The binder covered a stretch of β-sheet on an SRPBCC family protein from Actinomycetes, together with neighboring loops and part of a helix. This surface mixed many charged side chains with a few nonpolar ones. The binder was an antibody Fv, and each variant was built on the best design so far. All structures and changes in binding were predicted by computation, and none was confirmed by measurement.

Target sequence: MAVSSELSAEPEKVWARAIDPSGINDELRPLMRMTVPRGLPDFGLADPEPGNIGRSWLLLFGFLPFDYDDLNIVRLEPGRSFLERSSMLSMRLWEHERTLDPLGSDRCRLTDRVAWEPRLPLPGRLFRPLVRAIFKHRHRRLRRARYASNR

Starting design: VH: EVQLQQSGPGLVKPSQTLSLTCAISGDSINNDDVYWNWIRQSPSRGLEWLGRTELEDDDINDYAVSVKSRITINPDTSKNQFSLQLNSVTPEDTAVYYCARQLRPLIDYRRQREETVWGQGTMVTVSS VL: QAVVTQPASVSGSPGQSITISCTGTSSDFGKYFEPSWYQQHPGKAPKLIIYEVNKRASGISYRFSGSKSGNTASLTISGLQAEDEANYYCSSYSRLFSFGGGTKVTVL

In silico complex, binder last:
């Protein structure tokens, strides 16, 4: 499953927000919030490394725990892409790739690609409408976000 | 068995548009687990990836930088096919063109699956 | 796109082992790429033999193995046979495909 948006902002500033915990949570508002894993509160501030980051809890409307993401970054191309391959309470496997394609000095395309296997013996396609709605919401917020740039 | 059947003209004049089609059997172009690619091969440049498409509500395309300004890849769900169009061709675009079905790398790599199925190839000559 | 380099040719005698290298820049390949390997006989489409560094594609002989160390990936063909004479391509796969220049394997 994939969702893509063209953004009128500098690729570097979009990338900085897209890997920052506060930027990610701004994408998720008001639906949910992800906690920052212990031992890495400043993830995304410098050149991050691939590896196991830790558990992030998913809080419905910012307060009700309903899931978790055992974050594992298997690939990272700074300023261009990351690939997460994680496990969740609800999912045996959760894969998320976020890519940034520069279209000029002040334009870029951001694409999210996700795949999953539920822990329950149900077809993964049953979750597609929900996952799609979440990422469409995240992309609406990305398109409306203000980036730290000289406008 | 998944099979890819290519069609299109083998001769194109310079400055015109190269157009090829890849018909899919044994799978659906709507398959979320795969990429649909075009690749070409010439003696001077070897194998060169041109681009891919993913079928979603809005088609998602990624193109190689070398051809990005001239290339279009279009899925056709009604015919279970995808096409290549390359504009403003020159003799340097002379090559064997392949379509290819590739499994997306977003699936856990510990699961064994068929990775890539190639079309038969189409020799395209760009000459006046 | 990432650039990879391969030797132009490698040769070996029947029954021996040969190794084909695929090298990239340390900033690109040491951290970010999982190479694949393709075999191509003359007049035929390329065929995937190794994916994700070291995983054999369906139906590929155990004589083919892959590895990566630092910025260099390697394809090893043990028990070299006449039918192994072909061109071999490595590919880098991060966000976009990139192919090496190819290595012609000759069986002496």
């Amino acid at each position: 499953m994939a969702v893509s948006s063209e953004l009128s902002a500098e690729p570097e500033k979009v990338w900085a927000r897209a890997i920052d915990p506060s930027g990610i949570n701004d994408e998720l508002r008001p639906l949910m919030r992800m906690t920052v894993p212990r031992g890495l509160p400043d993830f995304g501030l410098a050149d991050p490394e691939p590896g196991n980051i830790g558990r992030s809890w998913l809080l419905l409307f910012g307060f009700l725990p309903f899931d978790y993401d055992d974050l594992n970054i298997v690939r990272l191309e700074p300023g261009r892409s990351f690939l997460e391959r994680s496990s969740m309470l609800s999912m045996r496997l959760w894969e998320h790739e976020r890519t940034l394609d520069p279209l000029g000095s002040d334009r870029c395309r951001l694409t999210d690609r996700v795949a999953w296997e539920p822990r329950l013996p149900l077809p993964g396609r049953l979750f597609r409408p929900l996952v799609r709605a979440i990422f469409k919401h995240r992309h609406r917020r990305l398109r409306r976000a203000r980036y730290a740039s000289n406008r | 068995e998944v099979q890819l059947q290519q069609s299109g003209p083998g001769l194109v004049k310079p400055s015109q548009t190269l157009s090829l089609t890849c018909a899919i059997s044994g799978d659906s172009i709507n398959n979320d687990d795969v990429y649909w690619n075009w690749i070409r091969q010439s003696p001077s440049r070897g194998l060169e990836w041109l681009g891919r498409t993913e079928l979603e509500d809005d088609d998602i395309n990624d193109y190689a930088v070398s051809v990005k300004s001239r290339i279009t890849i279009n899925p056709d769900t009604s015919k279970n096919q995808f096409s290549l169009q390359l504009n403003s061709v020159t003799p340097e675009d002379t090559a064997v063109y392949y379509c290819a079905r590739q499994l997306r790398p977003l699936i856990d790599y510990r699961r064994q699956r068929e990775e890539t199925v190639w079309g038969q190839g189409t020799m395209v000559t760009v000459s006046s | 796109q990432a650039v990879v380099t391969q030797p132009a040719s490698v040769s070996g005698s029947p029954g021996q082992s040969i190794t084909i290298s695929c090298t990239g820049t340390s900033s690109d390949f040491g951290k970010y790429f999982e190479p694949s390997w393709y075999q191509q006989h003359p007049g035929k489409a390329p065929k995937l033999i190794i994916y994700e560094v070291n995983k054999r594609a369906s139906g590929i002989s155990y004589r083919f193995s892959g590895s990566k160390s630092g910025n260099t990936a390697s394809l090893t063909i043990s028990g070299l046979q006449a039918e192994d004479e072909a061109n071999y391509y490595c590919s880098s796969y991060s966000r976009l495909f990139s192919f090496g220049g190819g290595t012609k394997v000759t069986v002496l």

Numbering is sequential along each chain. Binder residues are marked VH or VL, and unmarked residues belong to the target. The starting design could not be placed on the target with confidence.

## Variant 1: VH I60L + VH I107F

In terms of predicted binding, VH I60L + VH I107F was a step backward from the starting design. The first substitution moved a side-chain branch in CDR-H2, and the second put an aromatic ring in CDR-H3. Neither design had a reliable pose, so contacts could not explain the result.

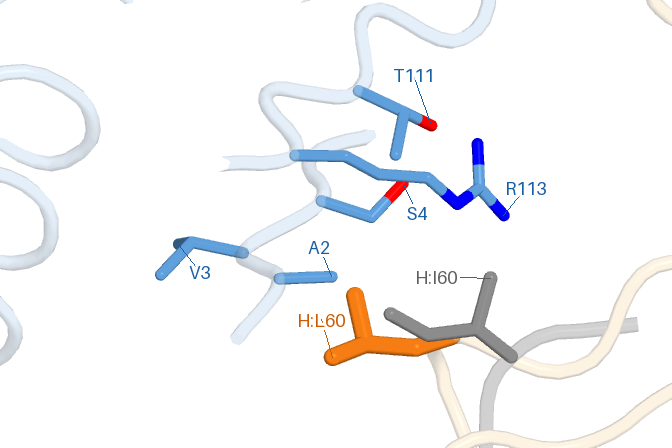
VH I60L near target Ala2, Val3, Ser4, Thr111 and Arg113, with the old side chain gray, the new one orange and target residues blue. Here and below, any dashes link polar atoms that lie close in one sampled model; some don't hold up in repeat predictions, and the text doesn't count them.

## Variant 2: VH I60V + VH L106M + VL R95E

For VH I60V + VH L106M + VL R95E, the predicted outcome was a loss of affinity. The substitutions shortened a CDR-H2 side chain, made one in CDR-H3 more flexible and reversed a charge in CDR-L3. The pose remained uncertain, and their effects could not be separated.

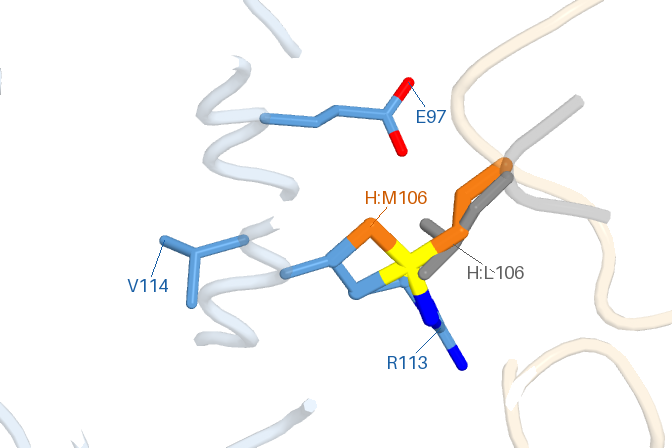
VH L106M near target Glu97, Arg113 and Val114, with the old binder laid onto the new pose.

## Variant 3: VL E34F

Next to the starting design, the VL E34F variant was predicted to bind worse. A CDR-L1 carboxylate gave way to a nonpolar ring. The acid may have suited this arginine-rich surface better, but no dependable pose supported that inference.

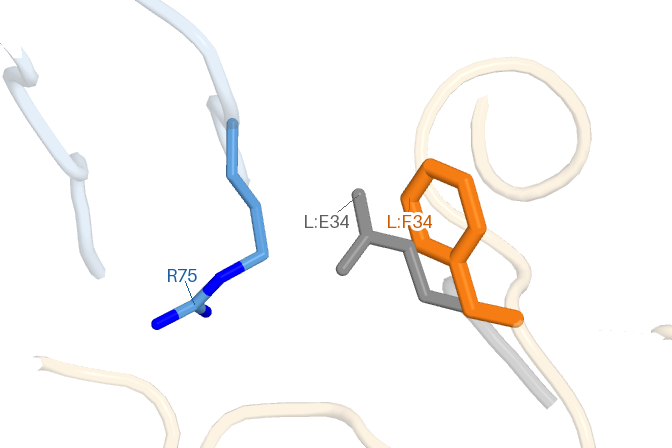
VL E34F beside target Arg75.

## Variant 4: VL K31R + VL E34L + VL S94P

The VL K31R + VL E34L + VL S94P variant probably bound worse, according to the prediction. It kept one positive charge in CDR-L1, removed the same acid as variant 3 and constrained the CDR-L3 backbone with proline. Again there were no trustworthy contacts to interpret.

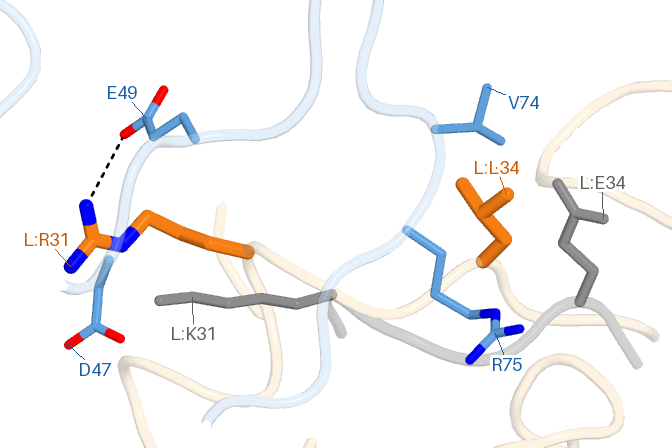
VL K31R and VL E34L near target Asp47, Glu49, Val74 and Arg75.

## Variant 5: VH N61D + VL R95S

When VH N61D + VL R95S was introduced, the computed verdict was impaired binding. Adding an acid to CDR-H2 and removing a base from CDR-L3 made the binder more negative. Its placement stayed unresolved, as did the cause of the loss.

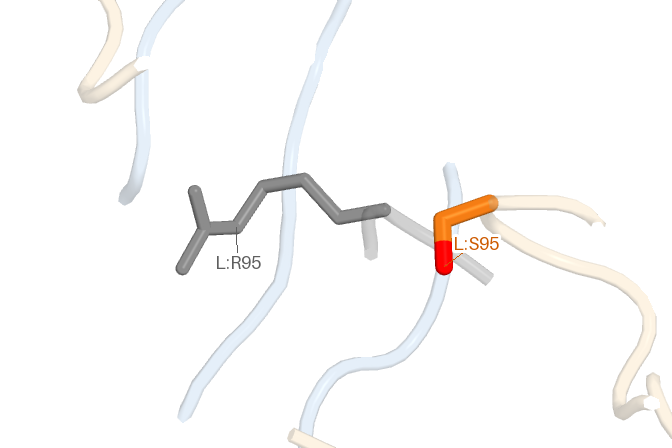
VL R95S, with the old binder laid onto the new pose and no target residue close enough to draw.

## Variant 6: VH I107R

VH I107R was a setback for predicted binding relative to the starting design. It replaced a hydrophobic CDR-H3 side chain with a long, charged one. The position may have favored nonpolar character, although no reliable pose was available to check this.

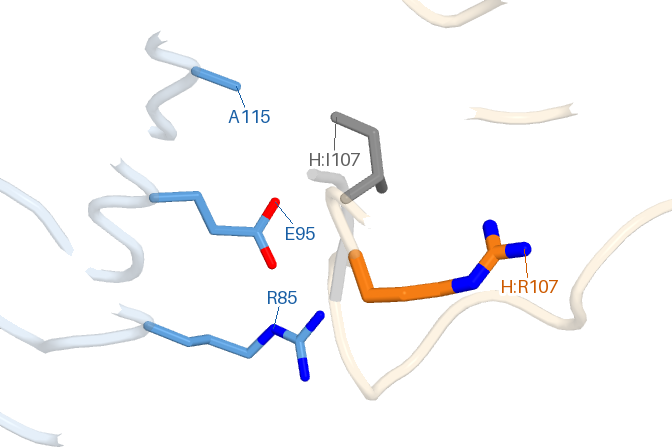
VH I107R near target Arg85, Glu95 and Ala115.

## Variant 7: VH P105M + VL K31R

With VH P105M + VL K31R, the predicted outcome was a gain of affinity. A credible pose now emerged. VH Met105 in CDR-H3 rested against Glu95, while VL Arg31 in CDR-L1 packed against Glu49 and formed a salt bridge with it.

Removing proline may have freed the heavy-chain loop, and arginine's guanidinium group is well shaped to pair with a carboxylate. Neither substitution was tested alone, and VL K31R had also appeared in variant 4, so credit went to the pair. Both were carried forward in the new best design so far.

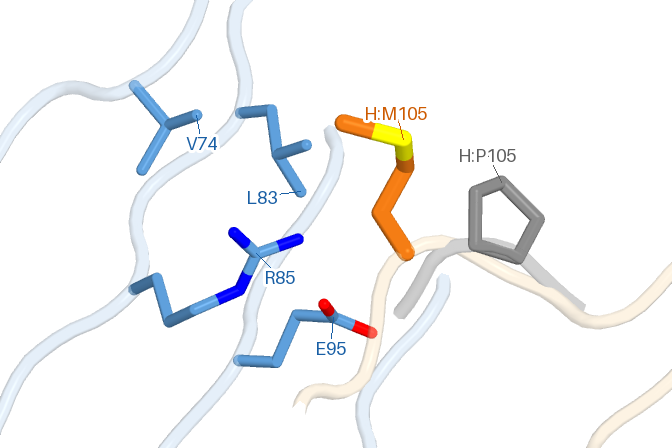
VH P105M near target Val74, Leu83, Arg85 and Glu95.

## Variant 8: VH Y35E + VH R104G + VL Y93G

Compared with variant 7, the VH Y35E + VH R104G + VL Y93G variant was expected to bind worse. VH Tyr35 in CDR-H1 and VH Arg104 in CDR-H3 had both lain against Arg113, and VL Tyr93 in CDR-L3 against Arg75. With all three replaced, the pose became uncertain. The lost packing presumably outweighed any relief from separating two arginines.

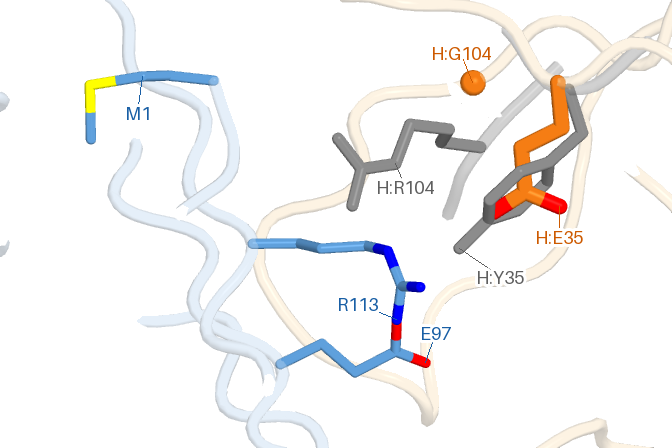
VH R104G and VH Y35E near target Met1, Glu97 and Arg113, with the variant laid onto the earlier pose.

## Variant 9: VH E56A + VH I107F + VH Y109R

The VH E56A + VH I107F + VH Y109R variant was modelled as binding far better than variant 7. In CDR-H2, VH Glu56 had packed against Met1 and Ala2, hydrogen-bonded to the Ala2 backbone and paired with Arg128. Alanine gave up the polar contacts and sat against Ala2 and Val3. CDR-H1 took up similar duties: VH Asp33 gained a salt bridge to Arg128 and a hydrogen bond to the Met1 backbone, and VH Asp32 paired with Arg132.

In CDR-H3, VH Ile107 had only grazed Leu93 and Glu95, whereas phenylalanine lay on Leu93, Ala115 and Trp116, a nonpolar patch suited to a ring. VH position 109 made no lasting contact before or after. Better packing and redistributed salt bridges plausibly contributed, but no substitution was isolated, and VH I107F had been part of the setback in variant 1. All three were kept.

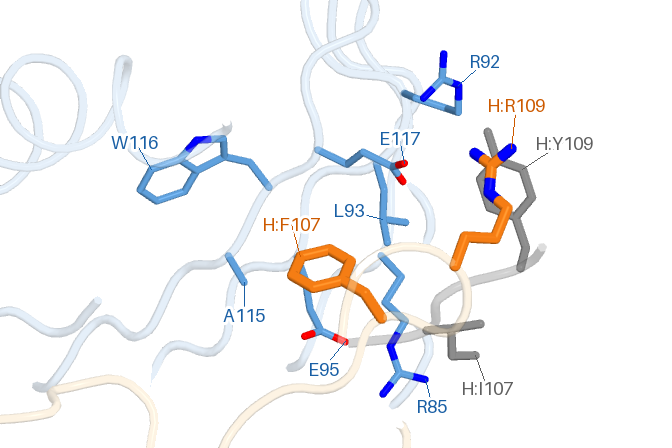
VH I107F and VH Y109R near target Arg85, Leu93, Glu95, Ala115 and Trp116.

## Variant 10: VH E54W

Once VH E54W was introduced, the computed verdict was severely impaired binding relative to variant 9. VH Glu54 in CDR-H2 had formed a salt bridge with Arg113, and with tryptophan there the binder lost its well-defined pose. This lone substitution suggested that the site needed the charge, could not readily take the bulk, or both.

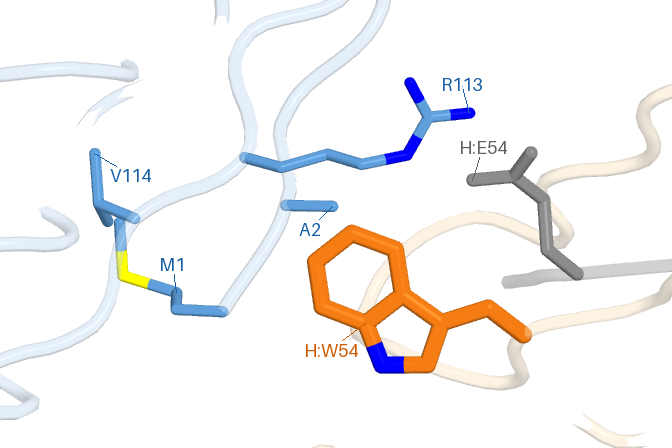
VH E54W near target Met1, Ala2, Arg113 and Val114.

## Variant 11: VH Y35E + VH D108R + VL F29V

In predicted binding, VH Y35E + VH D108R + VL F29V fell far behind variant 9. VH Tyr35 had only brushed Glu97 and Arg113, while VH Asp108 in CDR-H3 and VL Phe29 in CDR-L1 had made no persistent target contact. Such sparse contacts did not explain why the pose became unreliable. The replaced residues may have supported the loops themselves.

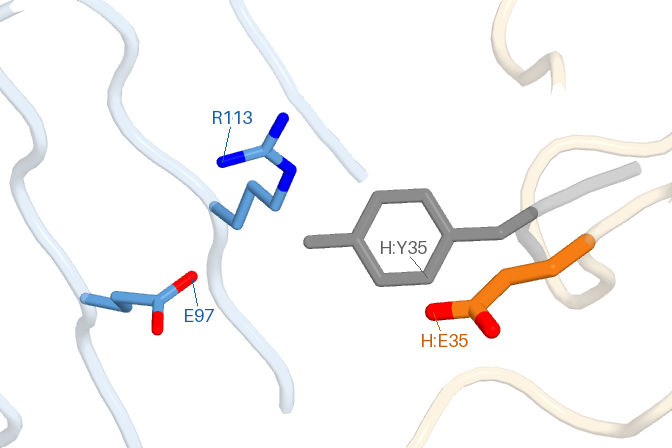
VH Y35E near target Glu97 and Arg113.

## Variant 12: VH E54W + VL S94P

For VH E54W + VL S94P, the prediction was a large loss of affinity against variant 9. VL Ser94 had not consistently touched the target, but VH Glu54, the partner of Arg113, was again removed, and no convincing pose remained. Variant 10 indicated that the tryptophan alone could account for this.

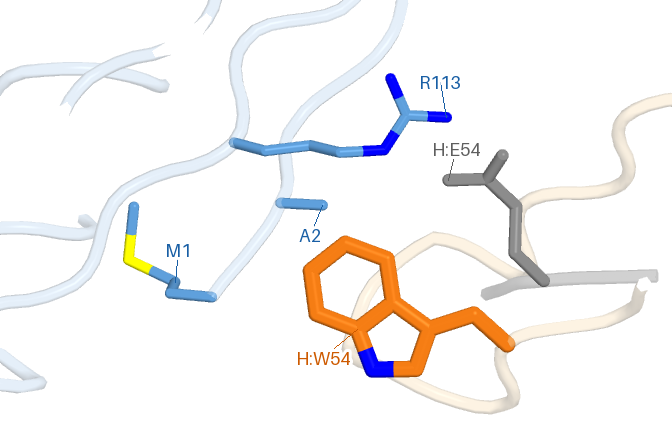
VH E54W near target Met1, Ala2 and Arg113.

## Variant 13: VH A56D + VH R110I + VL Y32T

Set beside variant 9, the VH A56D + VH R110I + VL Y32T variant was predicted to bind far worse. VH Asp56 packed against Ala2 and hydrogen-bonded to its backbone, but lacked alanine's contact with Val3. In CDR-H3, VH Ile110 lost arginine's packing on Glu117. In CDR-L1, VL Tyr32 had lain on Leu76 and hydrogen-bonded to its backbone, whereas the shorter threonine met Val74 and Arg75.

VH Leu106 also lost its backbone hydrogen bond to Glu95, and VL Asp28 came close to the like-charged Glu77. The penalty could have been spread across several sites.

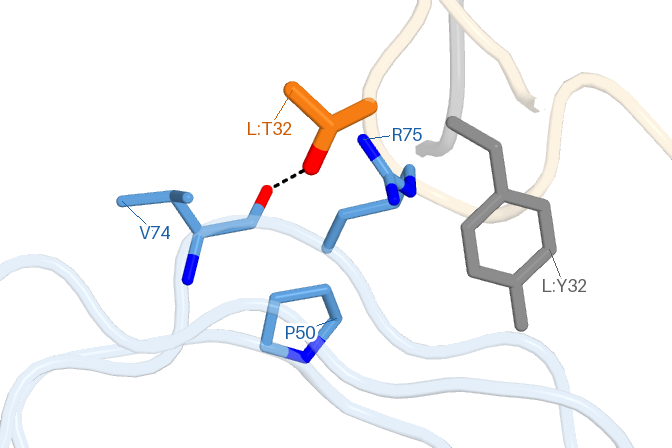
VL Y32T near target Pro50, Val74 and Arg75, with the old binder laid onto the new pose.

## Variant 14: VH E54W + VH T116V

The VH E54W + VH T116V variant probably bound worse than variant 9, as modelled. This time tryptophan found a place against Thr111, though the salt bridge to Arg113 was gone, as was that between VH Asp33 and Arg128. VL Arg95 gained packing on Arg80, and VH Arg52 no longer crowded Arg113, but these changes apparently did not compensate. VH position 116 in CDR-H3 made no stable contact with either side chain, leaving it unclear why the loss was milder than in variant 10.

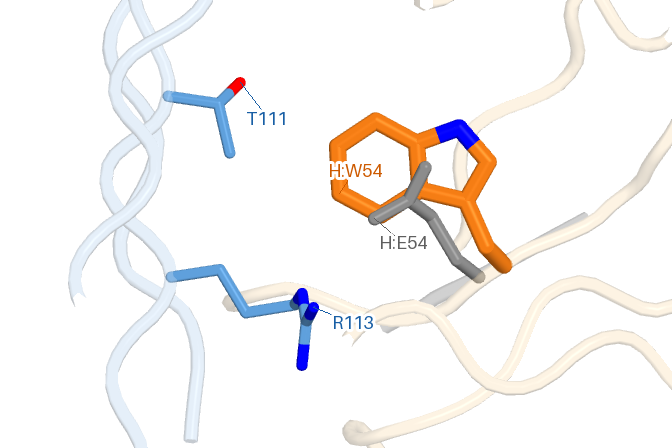
VH E54W beside target Thr111 and Arg113.

## Variant 15: VH D32P + VH A56G + VH R109N

With VH D32P + VH A56G + VH R109N introduced, the computed verdict was a major impairment of binding relative to variant 9. VH Asp32 had packed on Met1, shared a backbone hydrogen bond with it and bridged to Arg128 and Arg132. Proline, which has neither a charge nor an amide hydrogen, kept none of this. Glycine lost alanine's contacts with Ala2 and Val3, and VH Asn109 gained only a glancing touch on Arg85.

The pose shifted, and VH Asp33 also let go of Met1 and Arg128. The likeliest reading was that the hold on the target's N-terminus and helix had come undone.

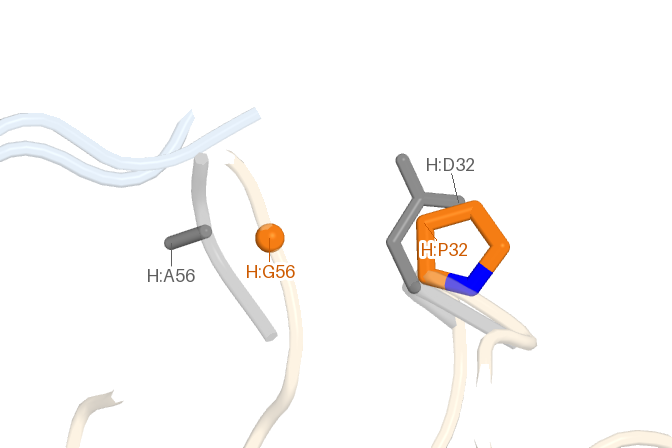
VH D32P and VH A56G, with the old binder laid onto the new pose and no target residue close enough to draw.

## Variant 16: VH D59F

In terms of predicted binding, VH D59F was a large improvement over variant 9. Neither aspartate nor phenylalanine at this CDR-H2 position made steady contact with the target, so direct contacts did not explain it. Elsewhere, VH Asn61 gained a backbone hydrogen bond to target Arg109, and VL Arg95 gained packing on Arg80. The ring may have acted indirectly by settling the loop. The substitution was retained.

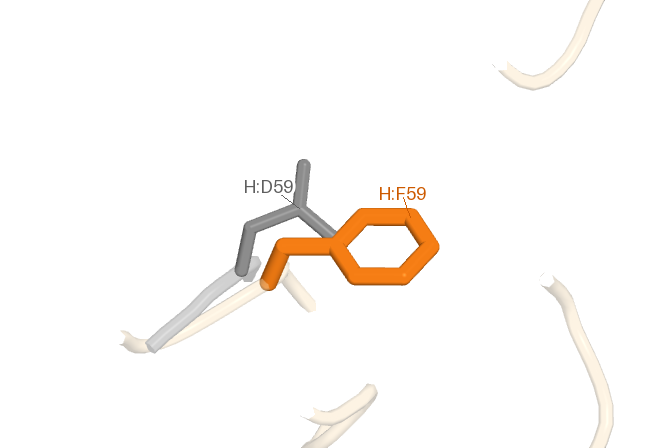
VH D59F, with no target residue close enough to draw.

## What the target favored

Variant 16 was the best design overall, with a confidently modelled interface and far better predicted binding than the start. It carried VH E56A + VH D59F + VH P105M + VH I107F + VH Y109R + VL K31R.

Final design: VH: EVQLQQSGPGLVKPSQTLSLTCAISGDSINNDDVYWNWIRQSPSRGLEWLGRTELADDFINDYAVSVKSRITINPDTSKNQFSLQLNSVTPEDTAVYYCARQLRMLFDRRRQREETVWGQGTMVTVSS VL: QAVVTQPASVSGSPGQSITISCTGTSSDFGRYFEPSWYQQHPGKAPKLIIYEVNKRASGISYRFSGSKSGNTASLTISGLQAEDEANYYCSSYSRLFSFGGGTKVTVL

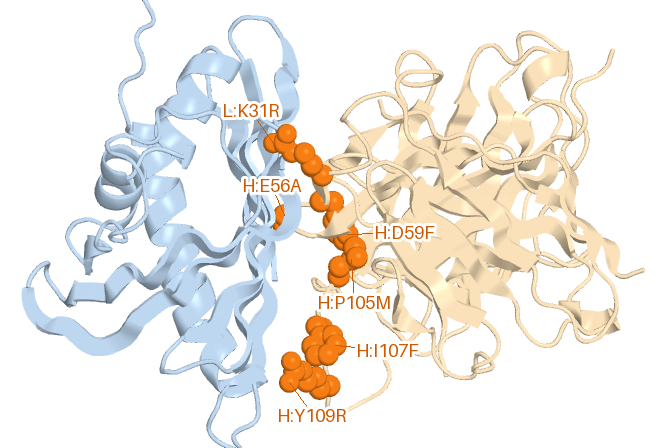
The final complex, with the target pale blue, the binder pale orange and side chains that differ from the start as orange spheres.

The predictions favored acids facing the target's arginines: VH Glu54 at Arg113, VH Asp32 and VH Asp33 at Arg128, VH Asp57 at Arg132, VH Asp62 at Arg109, and VL Glu34 and VL Glu52 at Arg85. Conversely, VL Arg31 and VL Arg95 paired with Glu49 and Asp101. Many of these pairs were seen in the model without being tested individually.

Nonpolar and aromatic side chains supplied the fit: a small VH Ala56 against Ala2 and Val3, VH Ile60 along the sheet, VH Phe107 on Leu93, VH Tyr35 on Arg113, VL Tyr93 on Arg75, and VL Tyr32 on Pro50, Leu76 and Pro78. Hydrogen bonds from the binder's backbone reached Met1, Glu77, Glu95 and Arg109, and phenylalanine was preferred to aspartate at VH position 59 without steadily touching the target.

The clearest substitution to avoid was tryptophan at VH position 54. The predictions also disfavored removing the acid at VL position 34, and combinations that stripped out the interface tyrosines or put proline in place of VH Asp32. Some like-charge approaches, such as VH Arg52 and VH Arg104 near Arg113, were tolerated where a salt bridge and close packing accompanied them.